An isoleucine on a helix offers a hydrophobic foothold amid the charged side chains of this site. It belongs to the target, the rRNA-processing protein FCF1 from Candidatus Mancarchaeum acidiphilum, shown here as a sequence that may cover just one domain.

Target sequence: MLMEVIIDTSSLVFSARNKCDIISRINSEIPNAEICVSKGVIRELEGISKGNGGNSIAARTAIEILKNKKVKVYNNNEYVDQWIYNHALENKTQGIGQVIVTNDTEIYNRIKSEKITVKKSTIKCFLK

The starting design is a minibinder of 63 residues: NEEMIAALRRLYENSDDADEVEETLFEYVSEFMKMPGKSDAEQSYFIASMMEIADLIEERRAQ

The two are predicted to dock like this:
């Protein structure tokens, strides 16, 4: 059974900054993962990639990983935070198996309060 | 791929041009990600190695 794994910009940048391949980690820790992002995540990464410093390098690396791993991209014009929340509630209503992966504390707490499985990437490259 | 990693380390060590090293890093990442038949372990090792060199580039720029 496929498990929809929804990741956001914060987890992608954090994991790359900590020398982690978040896609491989998800595949090893979550059986039958279908990894998904909002199109807004790609837009946010593109914006970060134009800056300076380690976040810019992390964002460019994340874009290449997403592009070449053929991650499912949901086309929409919503802010990423709002899309994740709305999409997760819809999946819950439809009984669709899901895991939200985010390092943003506000998103994490909001999703957890809805009793939806949520994890974050750690400095040791585990999901918890 | 170990050859790409070694080549980039050598470029980092022999070049004063941080922008050159960074652009080469991204060329190697793009090339590696397009290669067929990579295992998850090979991909993880490659990405970790590239980000290690990215940290070195960042440290050099801060000086």
């Amino acid at each position: 059974m496929l498990m929809e794994v929804i990741i956001d910009t914060s987890s992608l940048v954090f994991s790359a900054r900590n020398k982690c391949d978040i896609i491989s980690r998800i595949n090893s820790e979550i059986p039958n993962a279908e990894i998904c992002v909002s199109k807004g995540v790609i837009r946010e990464l593109e914006g970060i990639s134009k800056g300076n410093g380690g976040n810019s390098i992390a964002a460019r690396t994340a874009i290449e990983i997403l592009k070449n791993k053929k991650v499912k991209v949901y086309n929409n014009n919503e802010y990423v935070d709002q899309w994740i929340y709305n999409h997760a509630l819809e999946n819950k209503t439809q009984g669709i198996g899901q895991v939200i992966v985010t390092n943003d504390t506000e998103i994490y707490n909001r999703i957890k309060s809805e009793k939806i499985t949520v994890k974050k990437s750690t400095i040791k490259c585990f999901l918890k | 791929n170990e050859e790409m990693i070694a080549a980039l380390r050598r470029l980092y060590e022999n070049s004063d041009d941080a922008d050159e090293v960074e652009e080469t890093l991204f060329e190697y990442v793009s090339e590696f990600m397009k290669m067929p038949g990579k295992s998850d372990a090979e991909q993880s090792y490659f990405i970790a190695s590239m980000m290690e060199i990215a940290d070195l580039i960042e440290e050099r720029r801060a000086q």

Every structure and effect described here comes from a prediction model, and binding was never measured.

That isoleucine, target Ile57, shares a helical face with Arg60, Thr61, Glu64, Ile65 and Asn68. The binder lays its helix 2 along this face, while its helix 3 also reaches the target loop holding Lys19 and Asp21. Mutations always refer to the binder, and each mutant is compared with its parent, the best design up to that point.

What does S44D do in helix 3?

Result: It is disfavored by the calculation. Binder Ser44 only grazes target Asp21 and Ser24, and the mutant has no reliably predicted binding position. A new negative charge beside Asp21 may be repelled, though there is no dependable structure to confirm this. The starting design remains the parent.

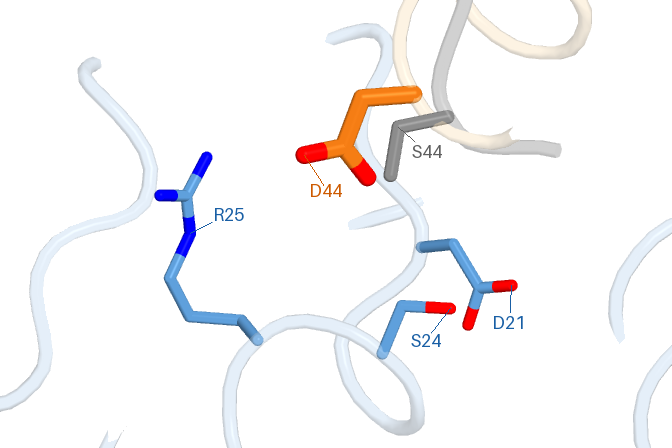
S44D is shown near target Asp21, Ser24 and Arg25, with the old side chain in gray, the new one in orange and the target's residues in blue. These views use one predicted model apiece and draw its polar contacts as dashes; the text goes by what most predictions agree on, which may be fewer bonds.

How does E52Q, also in helix 3, fare?

Result: The calculation disfavors it, and it is dropped. Binder Glu52 rests against target Lys19, without a salt bridge. Glutamine keeps nearly the same shape and removes the charge, yet the model can no longer place the binder with confidence. The original contact alone does not explain this.

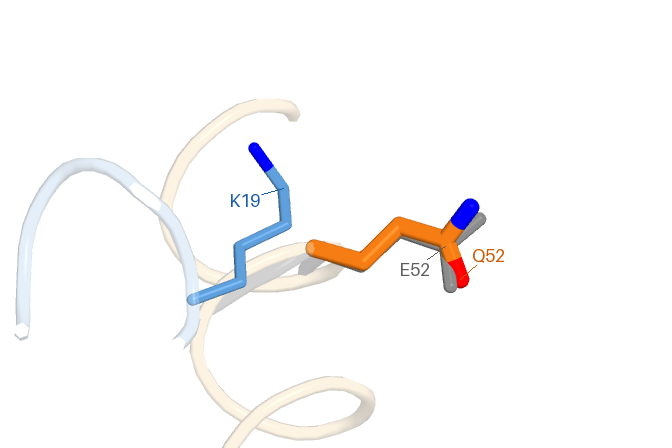
E52Q is shown beside target Lys19.

What happens with I47A/E58M?

Result: The pair is disfavored and set aside. In the parent, binder Ile47 lies against target Ile65, and Glu58 just brushes target Gly54. The mutant's docking is uncertain. Shrinking isoleucine to alanine plausibly removes useful hydrophobic contact, but the two mutations cannot be judged separately.

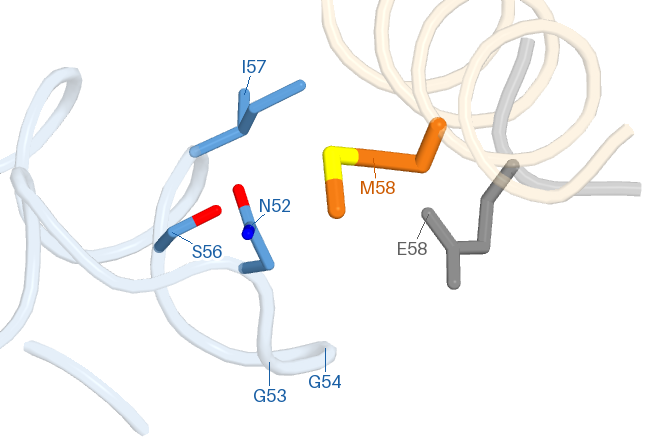
E58M is shown near target Gly53, Gly54 and Ile57.

What comes of S30R in helix 2?

Result: The calculation strongly favors it. Binder Ser30 hardly reaches target Glu64, whereas the long arginine lies against it. Elsewhere, binder Glu22 gains a salt bridge to target Arg60, and Phe26 gains contact with target Thr61. The new arginine does sit near the like charge of Arg60, but better packing and a neighboring acid seem to outweigh that cost. This mutant becomes the parent.

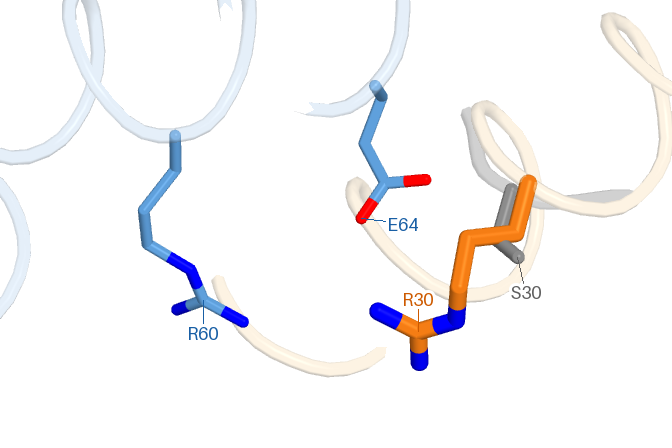
S30R is shown with target Arg60 and Glu64.

How does F26M/R61Y compare with this parent?

Result: The calculation is indifferent, so the parent stays. The ring of binder Phe26 meets target Ile57, Arg60 and Thr61, while methionine keeps only Arg60. Binder Arg61 skims target Ile57, and the tyrosine finds no lasting partner. Binder Ile47 and Met51 also lose touch with Thr61. The interface thins with no overall penalty, which the contacts do not explain.

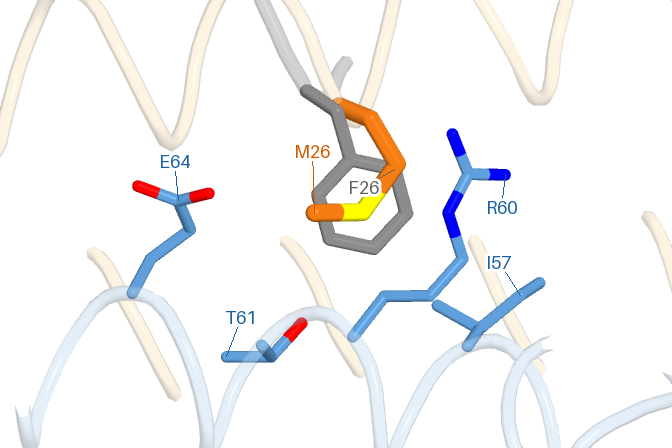
F26M is shown among target Ile57, Arg60, Thr61 and Glu64.

What about F26Y/R30Y, which puts two tyrosines on helix 2?

Result: This mutant is heavily disfavored and discarded. No trustworthy arrangement of the complex emerges. It adds a hydroxyl to a binder ring already set against target Ile57, Arg60 and Thr61, and removes the positive charge beside target Glu64. Crowding or the lost charge could be responsible, and either mutation might carry the penalty.

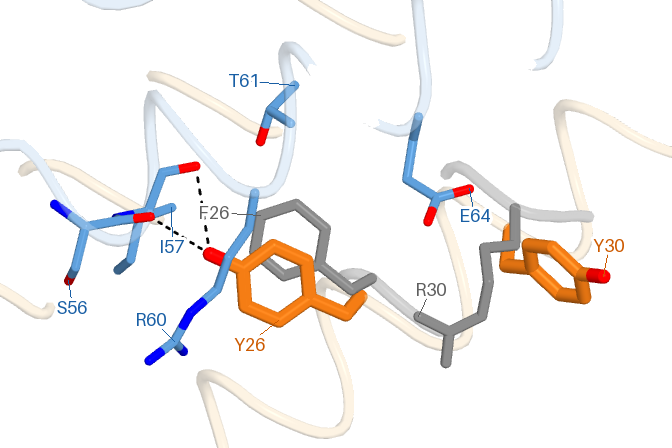
F26Y and R30Y are shown facing target Ile57, Arg60, Thr61 and Glu64.

What does R61Y do alone?

Result: It is strongly disfavored by the calculation and is not kept. The binder trades a glancing arginine contact with target Ile57 for a tyrosine against target Gly53, and Phe26 loses target Thr61. These small shifts hardly account for so large a drop. Since F26M/R61Y was neutral, methionine at binder position 26 appears to offset the tyrosine's cost.

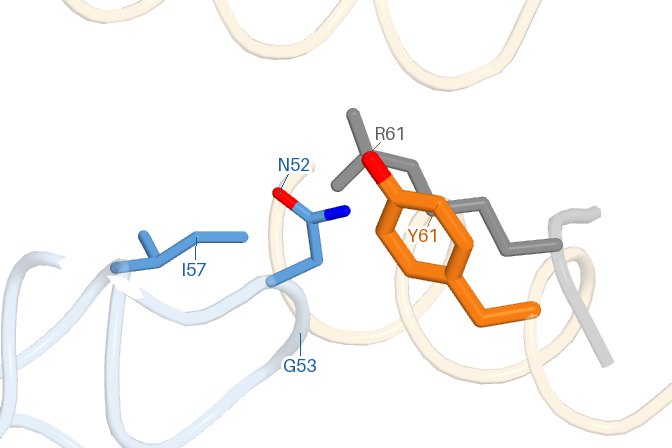
R61Y is shown near target Asn52, Gly53 and Ile57.

What follows from D40T/D55P in helix 3?

Result: The calculation disfavors the pair by a wide margin, leaving the parent in place. Threonine at binder position 40 still touches target Ser24 but gives up the salt bridge to Lys69. Proline at 55 loses the bridge to target Lys19 and, lacking a backbone NH, may distort the helix. Binder Gln43 also loses its hydrogen bond to target Asp21. New contacts at target Glu64 and Ile57 evidently do not compensate, and neither mutation can be blamed alone.

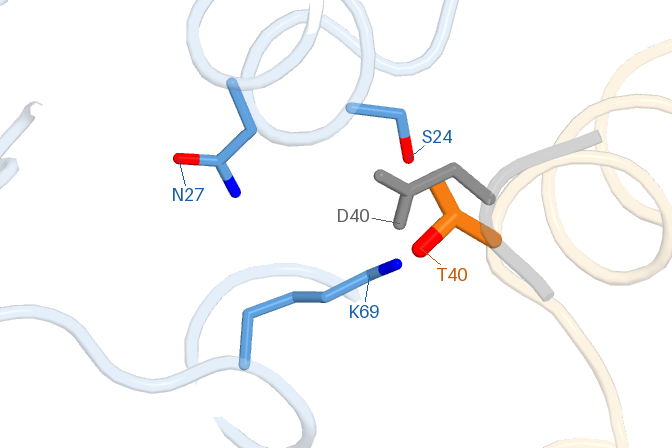
D40T is shown with target Ser24, Asn27 and Lys69.

How is E52Y received?

Result: It is neither favored nor disfavored, and is not adopted. Tyrosine leans on target Lys19 as glutamate did, and binder Glu58 picks up contact with target Gly53. A negative charge at 52 is therefore not essential in this parent. The ring may suit the lysine's hydrocarbon stem, but why glutamine fared worse in the starting design remains unclear.

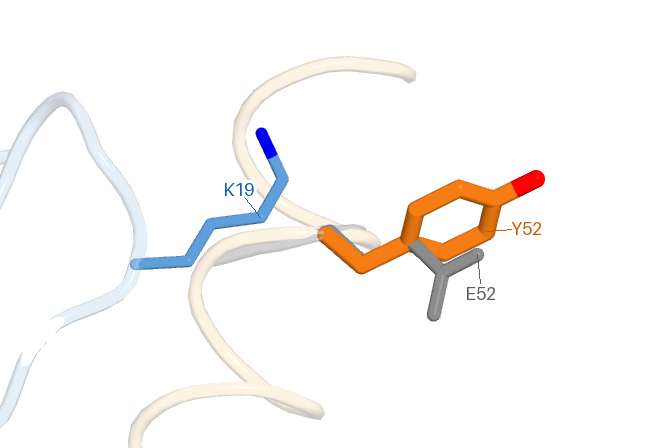
E52Y is shown beside target Lys19.

What does F26M/M33L do along helix 2?

Result: The calculation favors it. Binder Met33 touches only target Asn68 in the parent, whereas leucine meets Glu64, Ile65 and Asn68, with a backbone hydrogen bond to the last. Met26 again keeps only target Arg60. Binder Leu25 and the binder's own Ile57 now touch target Ile57, and binder Asp55 adds a salt bridge to target Arg17.

There are losses too: binder Val29 eases away from target Glu64, Ile47 leaves target Thr61, and the bridge from Asp40 to target Lys69 opens. The helices seem to settle into a better overall fit, although neither mutation is tested alone. Both are carried forward in the new parent.

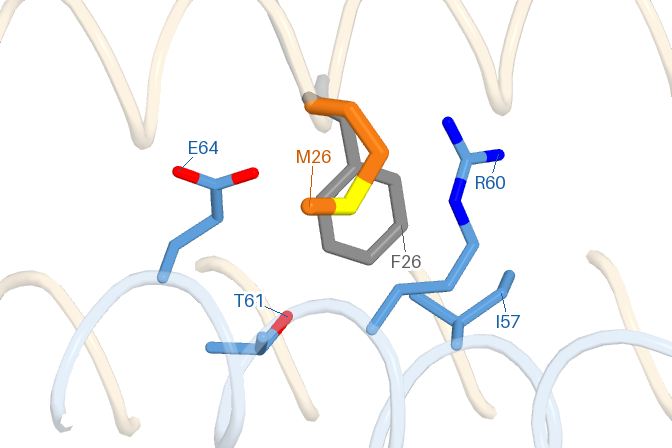
F26M is shown with target Ile57, Arg60, Thr61 and Glu64.

What is the effect of V29Y?

Result: It is sharply disfavored, and valine stays. Binder Val29 makes only light contact with target Thr61 and Glu64, and with tyrosine the model finds no convincing placement. The gap between the helices is probably too narrow for a ring, so light contact need not mean spare room.

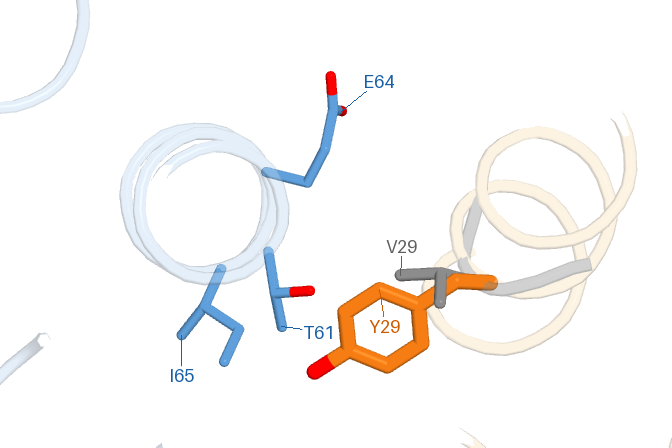
V29Y is shown near target Thr61, Glu64 and Ile65.

How does A48N fare opposite the target loop?

Result: The mutation is disfavored by the calculation and dropped. Like alanine, asparagine touches target Lys19, and it adds hydrogen bonds to the backbone of Lys19 and Cys20. The binder also regains contacts with target Lys69 and Thr61. However, binder Gln43 no longer nestles against target Asp21, and Met51 leaves target Ala16. The larger, polar side chain may win its hydrogen bonds at the expense of its neighbors' fit.

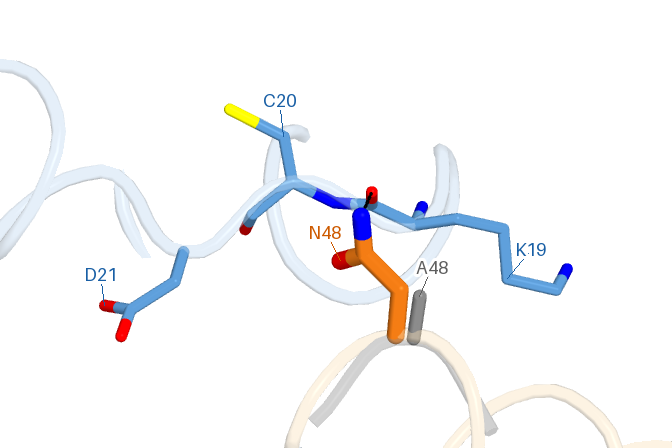
A48N is shown with target Lys19, Cys20 and Asp21.

What happens with L25I?

Result: The calculation shows no real preference, so leucine is retained. Isoleucine at binder position 25 draws back from target Ile57, while Met26 gains contact there. Binder Glu22 swaps its salt bridge with target Arg60 for a hydrogen bond to the backbone of target Gly53. Binder Arg30 loses the bridge it makes to target Glu64 in this parent, and Ile47 replaces Met51 against target Thr61. Gains and losses apparently cancel.

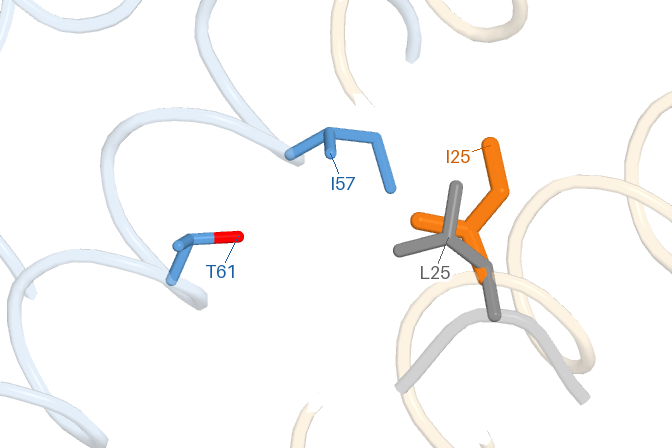
L25I is shown near target Ile57 and Thr61.

What does D40E change?

Result: The mutant comes out level with the parent and is not taken up. Binder Asp40 sits against target Ser24. The longer glutamate keeps that contact, adds a hydrogen bond to Ser24 and reaches target Asn27. Polar contacts at this edge may gain little over contact with water.

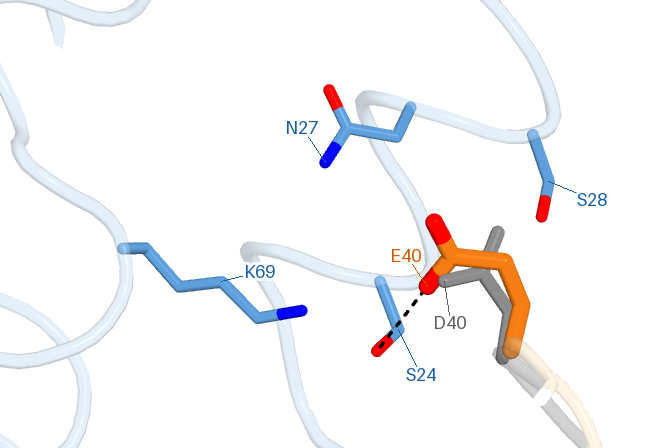
D40E is shown with target Ser24, Asn27, Ser28 and Lys69.

What comes of R30L?

Result: The calculation strongly disfavors it, and arginine stays. Leucine still lies against target Glu64 and removes the like charge near Arg60, but it cannot form the salt bridge to Glu64. New bridges from binder Asp40 to target Lys69 and from Glu58 to target Arg17 do not rescue it. Together with S30R, this suggests that position 30 benefits from both reach and positive charge, even though L25I tolerates losing the bridge itself.

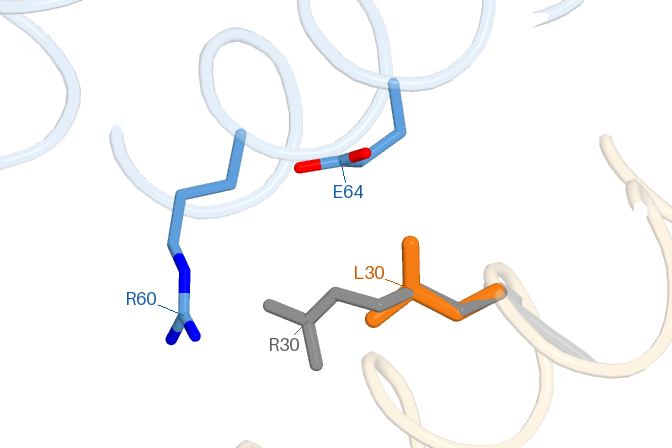
R30L is shown with target Arg60 and Glu64.

How does E22I fare?

Result: It is disfavored, and the parent is unchanged. Isoleucine keeps the contact that binder Glu22 makes with target Ile57 but forfeits the salt bridge to Arg60. Binder Leu25 and Ile57 both come away from target Ile57, and Asp55 loses its bridge to target Arg17, against gains at target Thr61 and Gly53. Glutamate probably suits this spot because its stem can touch the isoleucine while its tip meets the arginine.

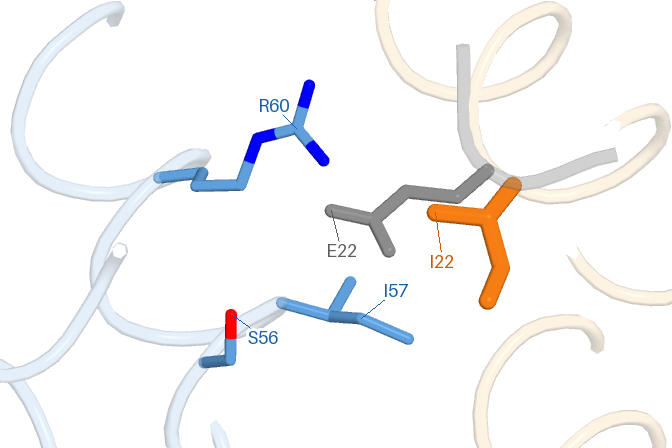
E22I is shown near target Ser56, Ile57 and Arg60.

The best design overall is F26M/S30R/M33L. The calculation favors it strongly over the start and predicts its interface with confidence.

Final sequence: NEEMIAALRRLYENSDDADEVEETLMEYVREFLKMPGKSDAEQSYFIASMMEIADLIEERRAQ

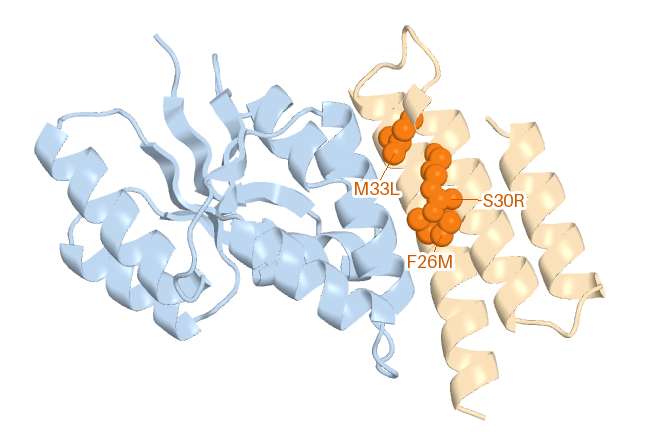
The final complex is shown with the target in pale blue, the binder in pale orange and the side chains that differ from the start as orange spheres.

On binder helix 2, the predictions favor arginine at 30 facing target Glu64, and glutamate at 22, which joins Glu23 in pairing with target Arg60. They favor methionine at 26 together with leucine at 33, the latter against target Glu64, Ile65 and Asn68. Hydrophobic side chains at binder positions 25, 54 and 57 surround target Ile57.

On helix 3, the preferred model has Ile47 against target Ile65, Met51 spanning target Ala16, Lys19, Ala58 and Thr61, and a small alanine at 48 against Lys19. Binder Gln43 hydrogen bonds to target Asp21, and Asp55 pairs with target Arg17 and Lys19, though several of these roles are never tested singly. There is some latitude for isoleucine at 25, glutamate at 40 and tyrosine at 52.

The predictions argue against a bulky ring at 29, leucine at 30, isoleucine at 22, aspartate at 44, asparagine at 48 and glutamine at 52, and against tyrosine at 61 alongside Phe26. Proline within helix 3 is also suspect. An added hydrogen bond or salt bridge is not enough on its own, so judge each mutation by the modelled fit of both helices.